Interviewer: The target is the addiction module antidote protein, of the HigA family, from Pseudomonadota: MTMHNPPHPGEFIREVYLKPHGITGRALAGKLGVAPSTLNRVLKGTSGISSEMALRLSKTLGRSPESWMAIQDQYELWQARRTIDLDTVEKIEFDTA

The starting antibody Fv, numbered sequentially along each chain, is: VH: QVQLVQSGAEVKKPGSSVKVSCKASGGSLKKSFISWVRQAPGQGLEWMGWIFQYFNFTNYAQKFQGRVIITADESSNTAYMELNSLKSEDTAVYYCAKRSFYDGDDVDEPAVETKMIWGQGTMVTVSS VL: DIVLTQTPLSLPVSLGDQASISCRSSQSVDYSFGITLYHWYLQKPGQSPKLLIYKVSNRASGVPDRFSGSGSGTDFTLKISRVEAEDLGVYFCSQLRLGPVITFGAGTKLELK

Modelled complex:
Amino acid sequence: MTMHNPPHPGEFIREVYLKPHGITGRALAGKLGVAPSTLNRVLKGTSGISSEMALRLSKTLGRSPESWMAIQDQYELWQARRTIDLDTVEKIEFDTA
Amino acid sequence: QVQLVQSGAEVKKPGSSVKVSCKASGGSLKKSFISWVRQAPGQGLEWMGWIFQYFNFTNYAQKFQGRVIITADESSNTAYMELNSLKSEDTAVYYCAKRSFYDGDDVDEPAVETKMIWGQGTMVTVSS
Amino acid sequence: DIVLTQTPLSLPVSLGDQASISCRSSQSVDYSFGITLYHWYLQKPGQSPKLLIYKVSNRASGVPDRFSGSGSGTDFTLKISRVEAEDLGVYFCSQLRLGPVITFGAGTKLELK
């Protein structure tokens, strides 16, 4: 089932992992082995997560790498559905016989 | 001032289900963790799980996985806990509790937890 | 799983006494970012639990300064410098782990001799 108004991965990290555990962005970046600026762009929602970042997040915070990528995919699809005009996009009908 | 008001006491038979409500007033549940905690008579506190309504995201204690369903309704500002396949061991007071945080920055200042708010508790008695 | 062991389970006191309650975790928690989320709660008869101390040593809003928390690693302590009648009840430690997963100690009953 498609999630209504799914969060950006960065917002999810902040609200579920950082805030309730009192973890700073700098501390998480250290555990992830990335520069604080790289993580901060994700946390602020100006960058998505790469496959490499999903692997690092999975190791550090848990959840599968696929789960991390799915959070991003759900966010991006929901955003795209609100902005993309599909009226000119055509269906191809494929014959079976 | 946020207050959490829970639904009234219930008496249930083994094998049935119970759904306890937790309504907030004086503040929104939207960006809060709403935890459910139970306490059997004369026993300690047992965490059951939480919901973060903003993302419709839940986490359940392993002991209750498959039997507990925690939900929330934004329009009524109410969280719910449903426990299925009740047994006599499920006789307890069930509490909801709200955790909230004052934001820090994202880099060097961690979020600071505000005062946790507890509901008044709901007694659920399971007897034949 | 982490187990929190509180000692003592019962603590008889006279009003004005100092009281000390210990909570020990079965695992060191510093592996989770070096941040230890130990909290202390007081539950009075017929009431819901009330947060006293969060993050080891921070008093919650409205909690008197006679309450203090300390500890590191696996050993944590709640101290009451001068017990008052309103302090009687059951004290619980808790630990929040990544996830978040919450574990409670079994409780310590602070009661009059």

Designer: Every structure and binding effect described here is a computational prediction, not a measurement.

Interviewer: Is VL G99P likely to harm binding?

Designer: No, it likely helps, and becomes the incumbent. This CDR-L3 glycine makes a backbone hydrogen bond to target H21, whereas proline has no steady contact. VH Y54 also loses its hydrogen bond to target E11, and some packing disappears elsewhere. The contacts don't explain the gain, though proline may usefully stiffen the loop.

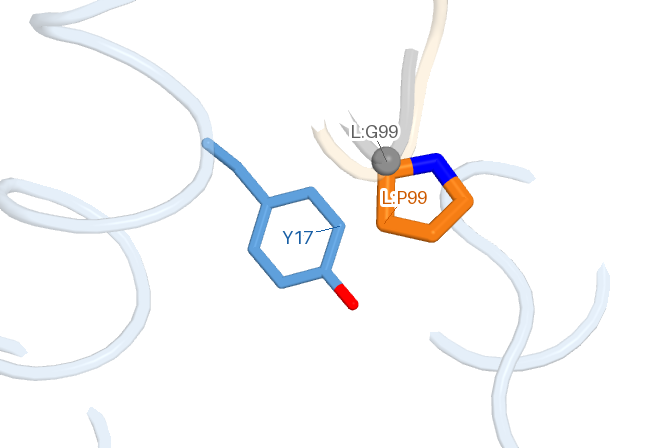
VL G99P near target Y17, with the old side chain in gray, the new in orange and the target in blue. Only one of the repeated predictions is pictured each time, with dashes for its possible hydrogen bonds; some don't hold up in repeat predictions, and the text doesn't count them.

Interviewer: Do VH F101P and VL P99V undermine what the incumbent does well?

Designer: Yes, predicted binding is far worse. VH F101 in CDR-H3 rests against target K19 and P20, while VL P99 has no steady partner. The variant finds no reliable placement on the target. Losing the aromatic ring could be responsible, but so could reshaping either loop.

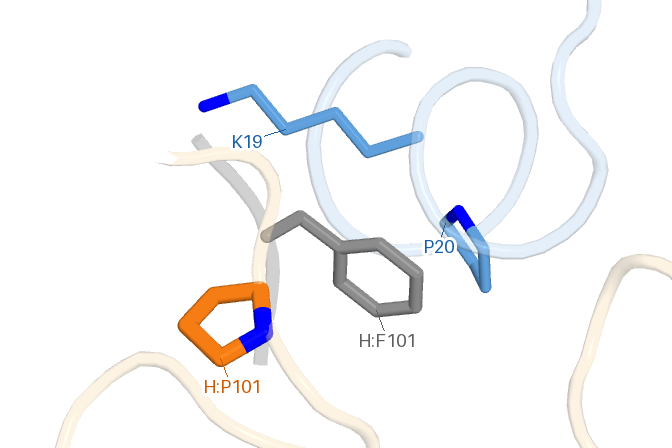
VH F101P by target K19 and P20, with the variant overlaid on the earlier pose.

Interviewer: How would you rate VH F57W?

Designer: Very harmful, most likely. The CDR-H2 phenylalanine lies against target F12 and V16, and with tryptophan the complex becomes uncertain. I infer that the larger ring is too bulky here.

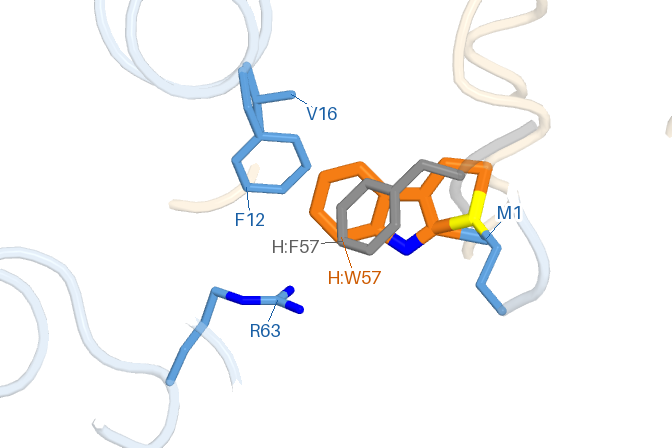
VH F57W with target M1, F12, V16 and R63.

Interviewer: After VL S32D and L96I, how does the binder compare?

Designer: It is predicted to bind better and takes over as incumbent. In CDR-L1, serine only grazes target K31, whereas aspartate packs against it and forms a salt bridge. In CDR-L3, isoleucine has less contact with target H21 than leucine, and VL P100 gains packing on target P20. The charge pair is a plausible cause, though neither swap appears alone.

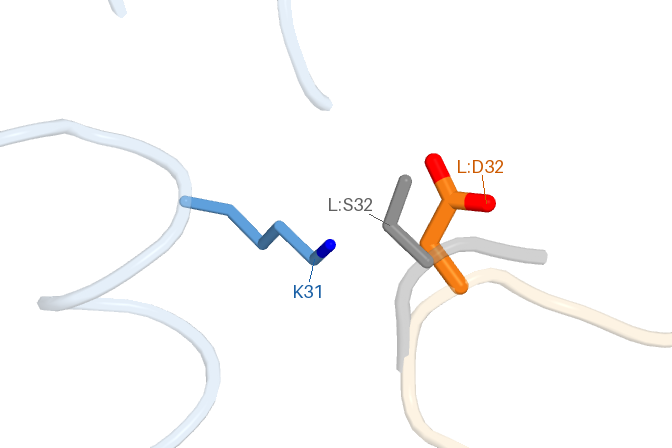
VL S32D beside target K31.

Interviewer: Are VH D103S and D108N, with VL L98I and P99L, likely to be harmful?

Designer: Yes, likely very harmful. In CDR-H3, VH D103 gives up salt bridges to target R14 and K19, and VH D108N trades its bridge to target R26 for a hydrogen bond. VL L98I keeps target Y17 and H21 but loses I23. VL P99 by now packs on target Y17, as does its replacement. Both lost charge pairing and thinner packing may contribute.

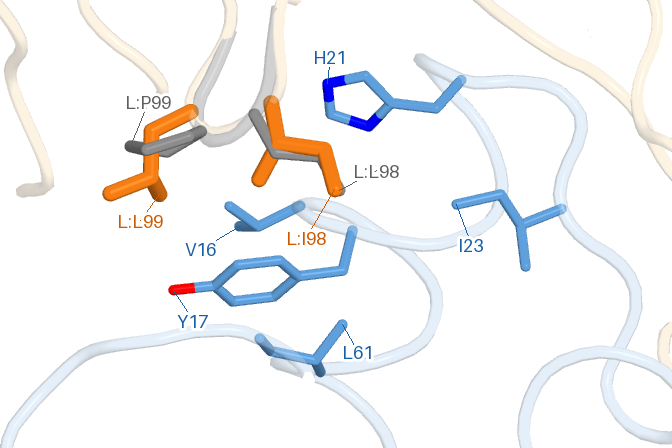
VL L98I and P99L among target V16, Y17, H21, I23 and L61.

Interviewer: Do VH D103E, E109M and A111Y, plus VL I35R, undercut the incumbent?

Designer: Yes, severely, by prediction. In the incumbent, VH D103 pairs with target R14 and K19, VH E109 brushes target T24, VH A111 sits against target K19, and VL I35 covers target G22 and I23. The variant has no dependable binding geometry. Tyrosine and arginine may crowd close-fitting spots, but I can't separate the swaps.

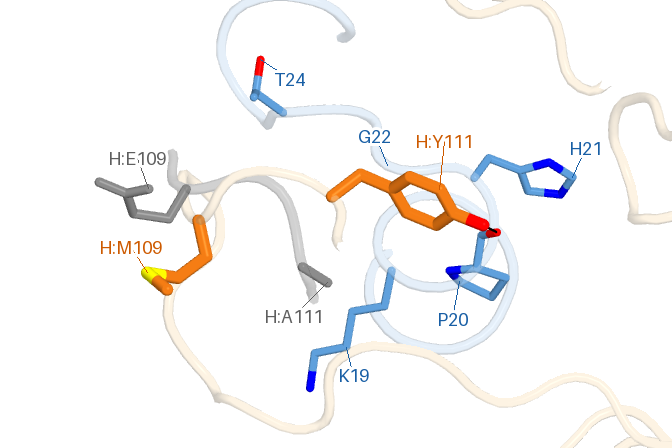
VH A111Y and E109M near target K19, P20, H21, G22 and T24.

Interviewer: What is your rating of VH Y102D?

Designer: Neutral, most likely, so the incumbent stays. The CDR-H3 tyrosine has no consistent contact, and aspartate adds a backbone hydrogen bond to target K19 without evident benefit. This side chain seems to matter little.

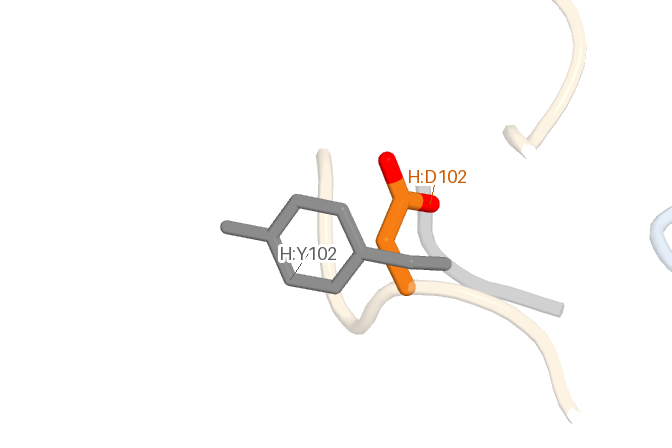
VH Y102D, with no target residue close enough to draw.

Interviewer: Where do VH F55D and D105G leave the binder?

Designer: Far behind the incumbent in predicted binding. VH F55 in CDR-H2 nestles among target P7, E11, F12, E15 and V16, and VH D105 forms a salt bridge with target R14. The variant has no convincing pose. Putting a carboxylate on a greasy patch edged by glutamates looks costly, although the glycine also removes a charge pair.

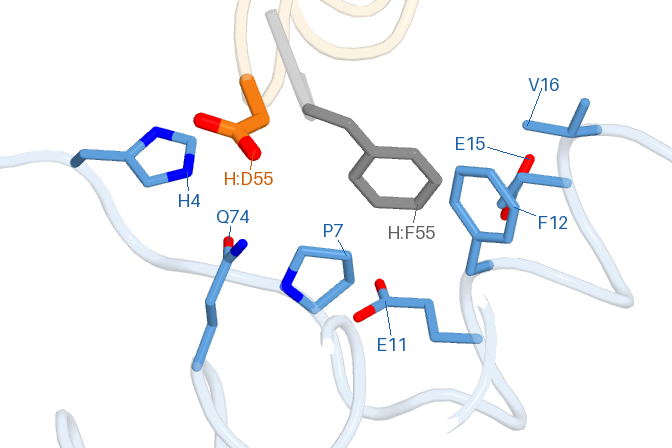
VH F55D overlaid on the earlier pose, with target H4, P7, E11, F12, E15, V16 and Q74.

Interviewer: Are VL F33Y and L37M likely to hurt?

Designer: Yes, likely a great deal. Both lie in CDR-L1. Tyrosine keeps the phenylalanine's contacts with target I23 and K31 but loses A27, while methionine meets target H21 just as leucine does. VH D108 even gains packing on target R26. The hydroxyl may suit this nonpolar spot poorly, but such small contact changes hardly explain the drop.

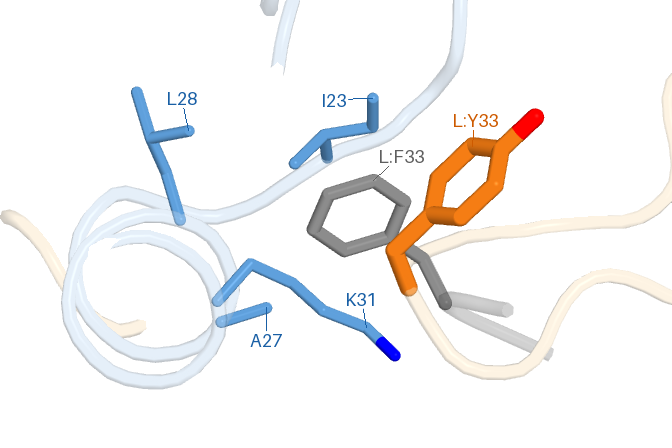
VL F33Y with target I23, A27, L28 and K31.

Interviewer: Does VL L98V undermine the incumbent?

Designer: Yes, the predicted loss is large. Leucine touches target Y17, H21 and I23, and valine no longer reaches I23. Isoleucine misses that same residue in the earlier variant, which suggests that leucine's shape matters as well as its greasiness.

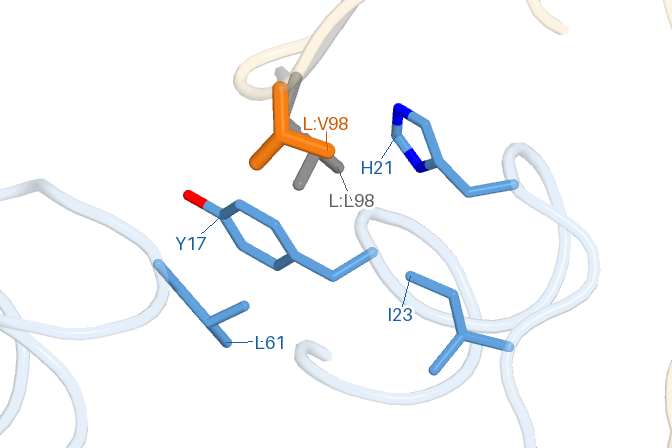
VL L98V with target Y17, H21, I23 and L61.

Interviewer: Rate VH D108S together with VL I35N, I96S and P99F.

Designer: Most likely very harmful. The swaps replace VH D108's salt bridge partner for target R26, VL I35 on target G22 and I23, VL I96 at the edge of target H21, and VL P99 on target Y17. No trustworthy complex emerges. Losing charge, nonpolar surface and loop rigidity together leaves the cause open.

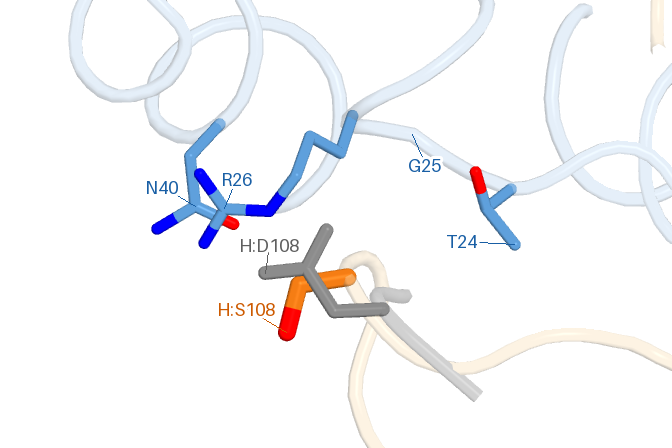
VH D108S near target T24, G25, R26 and N40.

Interviewer: Following VH I34V, F57D and Y102D, with VL P100M, how does binding compare?

Designer: It is predicted to improve, and all these swaps enter the new incumbent. VH D57 still packs on target F12, lets go of V16 and forms a salt bridge with R63. VL M100 keeps target P20 and exchanges packing on H21 for a backbone hydrogen bond. VH V34, like the isoleucine, has no steady contact, and VH D102 only skims target K19.

Nearby, VH F33 picks up target V16, and VH Y54 gains target P7 and a hydrogen bond to E11. The new salt bridge is an appealing explanation, but only VH Y102D appears alone, and there it looks neutral.

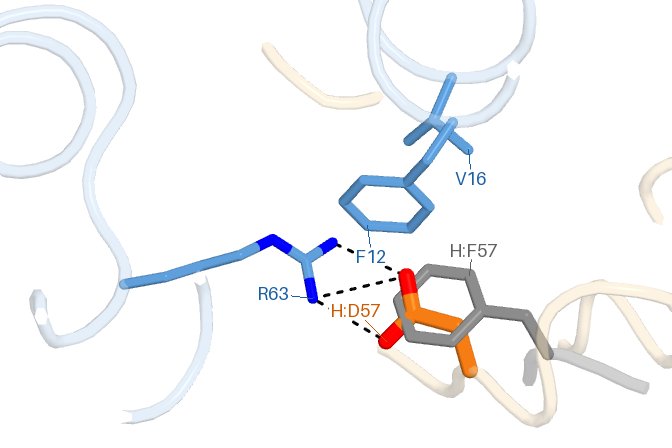
VH F57D with target F12, V16 and R63.

Interviewer: Is VH Y54K likely to damage binding?

Designer: No, it is likely neutral and isn't kept. In CDR-H2, tyrosine's packing on target P7 and E11, and its hydrogen bond to E11, give way to a salt bridge with that glutamate. VH D103 also gains a bridge to target R14 and moves away from E15. Gains and losses seem to cancel.

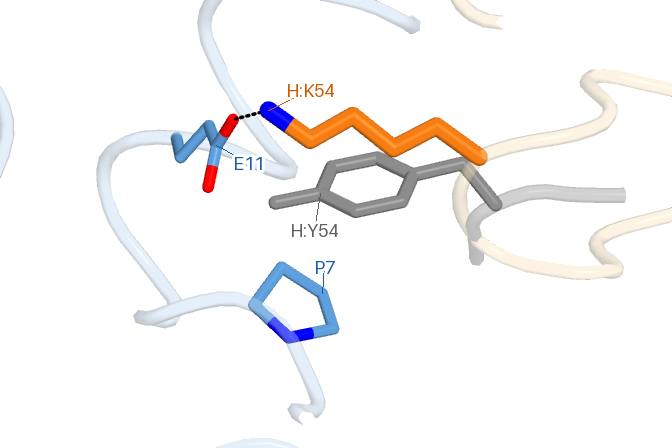
VH Y54K beside target P7 and E11.

Interviewer: Do VH F55W and D57T, with VL R97Y and L98F, erode the incumbent's strengths?

Designer: Yes, the prediction is far worse, with no settled pose. Larger rings replace VH F55 on the patch around target F12 and VL L98 against target Y17, H21 and I23. Threonine can't reproduce VH D57's salt bridge to target R63, while VL R97 only brushes target H21 to begin with. Crowding is plausible, but no single swap can be blamed.

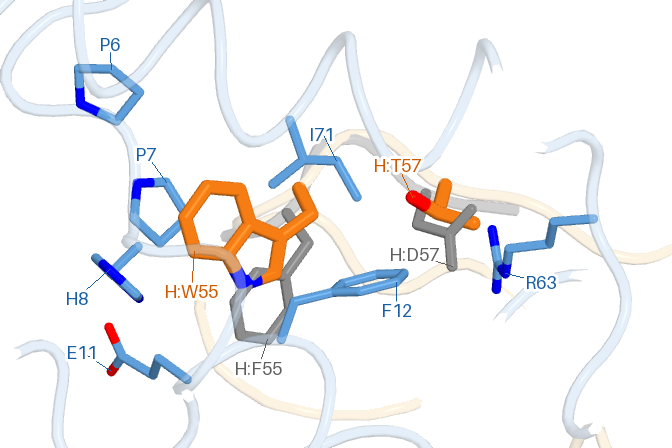
VH F55W and D57T overlaid on the earlier pose, with target P6, P7, H8, E11, F12, R63 and I71.

Interviewer: How do you rate VH F33L and G104W with VL F33S and I35L?

Designer: Harmful, most likely. In CDR-H1, VH F33L loses target V16 and P20. VL F33S abandons target I23, A27 and L28 and scarcely meets K31, and VL I35L keeps target I23 but not G22. The VH D103 bridge to target K19 and the VL L98 contact with target I23 also vanish. VH G104W goes from grazing target K19 to packing on R14 and L18, apparently too little to compensate.

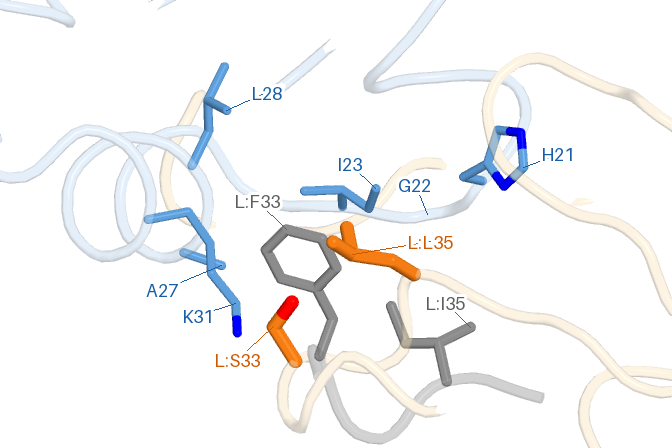
VL F33S and I35L with target H21, G22, I23, A27, L28 and K31.

Interviewer: With VL V101I, how does the binder compare?

Designer: It is expected to bind comparably, and the incumbent stands. Neither side chain at this CDR-L3 position steadily touches the target, so the extra carbon probably has nothing to engage.

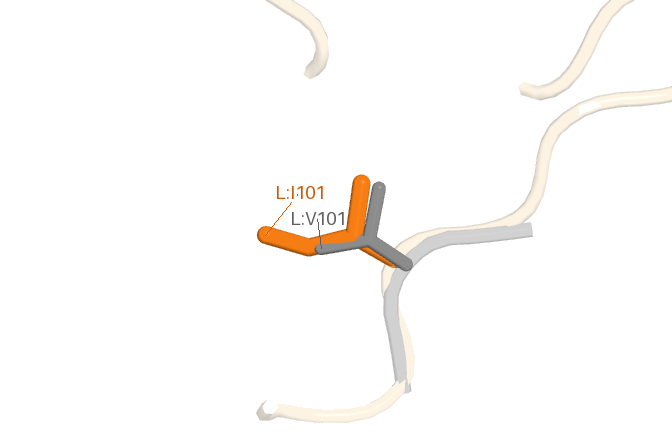
VL V101I, with no target residue near enough to show.

Interviewer: Is VL I35V likely to be detrimental?

Designer: No, likely neutral, and isoleucine stays. Its packing on target G22 and I23 shrinks to light contact with H21 and G22. That packing therefore seems dispensable, at least when the replacement is small and nonpolar.

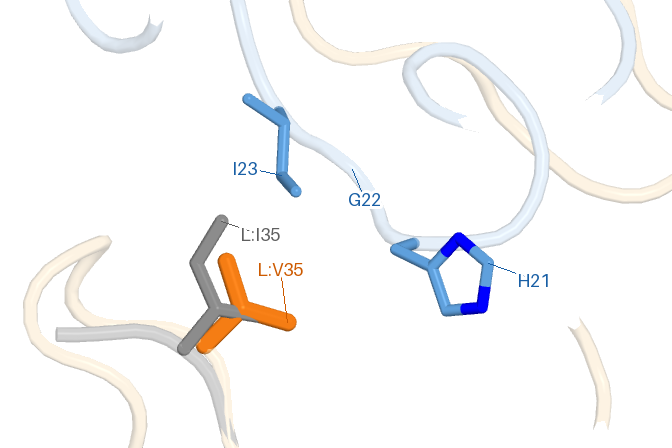
VL I35V near target H21, G22 and I23.

Interviewer: Do VH F101H and VL L98T undermine the incumbent?

Designer: Yes, predicted binding is worse. Histidine keeps target K19 but loses P20, and threonine keeps target Y17 and H21 but loses I23. VH D103 also loses its salt bridge to target K19. Both swaps make a nonpolar contact more polar, and the missing I23 contact echoes the valine variant, though either could contribute.

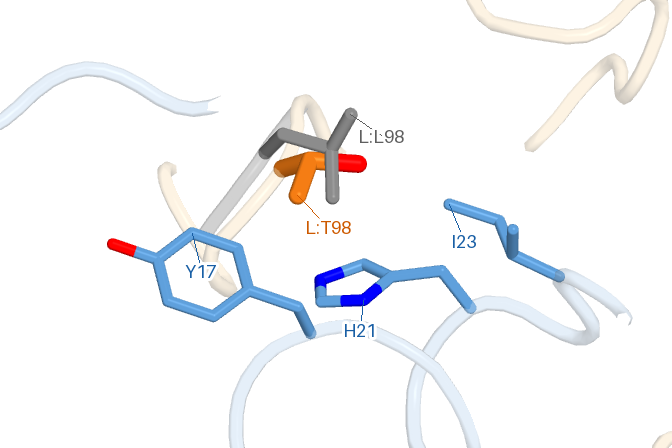
VL L98T with target Y17, H21 and I23.

Interviewer: Which design comes out best overall?

Designer: The one carrying VH I34V, F57D and Y102D with VL S32D, L96I, G99P and P100M. It has a confidently modelled interface and is predicted to bind far better than the start: VH: QVQLVQSGAEVKKPGSSVKVSCKASGGSLKKSFVSWVRQAPGQGLEWMGWIFQYFNDTNYAQKFQGRVIITADESSNTAYMELNSLKSEDTAVYYCAKRSFDDGDDVDEPAVETKMIWGQGTMVTVSS VL: DIVLTQTPLSLPVSLGDQASISCRSSQSVDYDFGITLYHWYLQKPGQSPKLLIYKVSNRASGVPDRFSGSGSGTDFTLKISRVEAEDLGVYFCSQIRLPMVITFGAGTKLELK

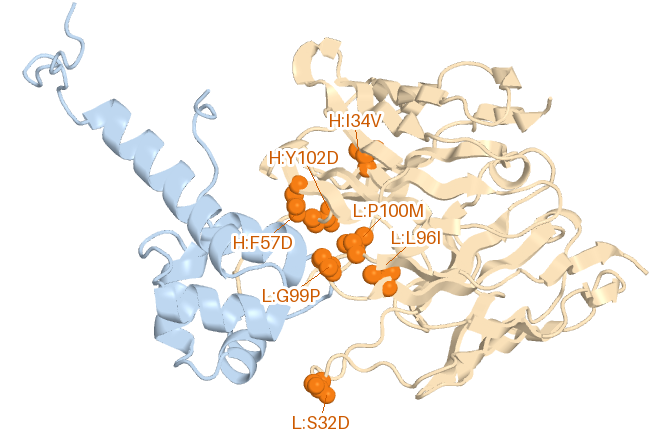
The final complex, with the target pale blue, the binder pale orange and side chains that differ from the start as orange spheres.

Interviewer: What does this target want from a binder?

Designer: The predictions favor well-fitted nonpolar side chains along the target's stretch from F12 to I23. The clearest case is leucine at VL 98, reaching target Y17, H21 and I23. They also favor keeping phenylalanine at VH 55 by target F12 and V16, at VH 33 and VH 101 on target P20, and at VL 33 by target I23 and L28, though that evidence comes from combined swaps.

Around this core, the preferred designs place aspartates near the target's basic residues: VH D57 by R63, VH D103 by K19, VH D108 by R26 and VL D32 by K31. The last two make backbone hydrogen bonds rather than salt bridges in the final model. Proline is favored over glycine at VL 99, while VH 54, VH 102, VL 35 and VL 101 each tolerate an alternative.

The predictions argue against shortening VL L98, putting tryptophan at VH 57, or replacing several core aromatics and aspartates at once. A new polar contact alone is no assurance of better predicted binding.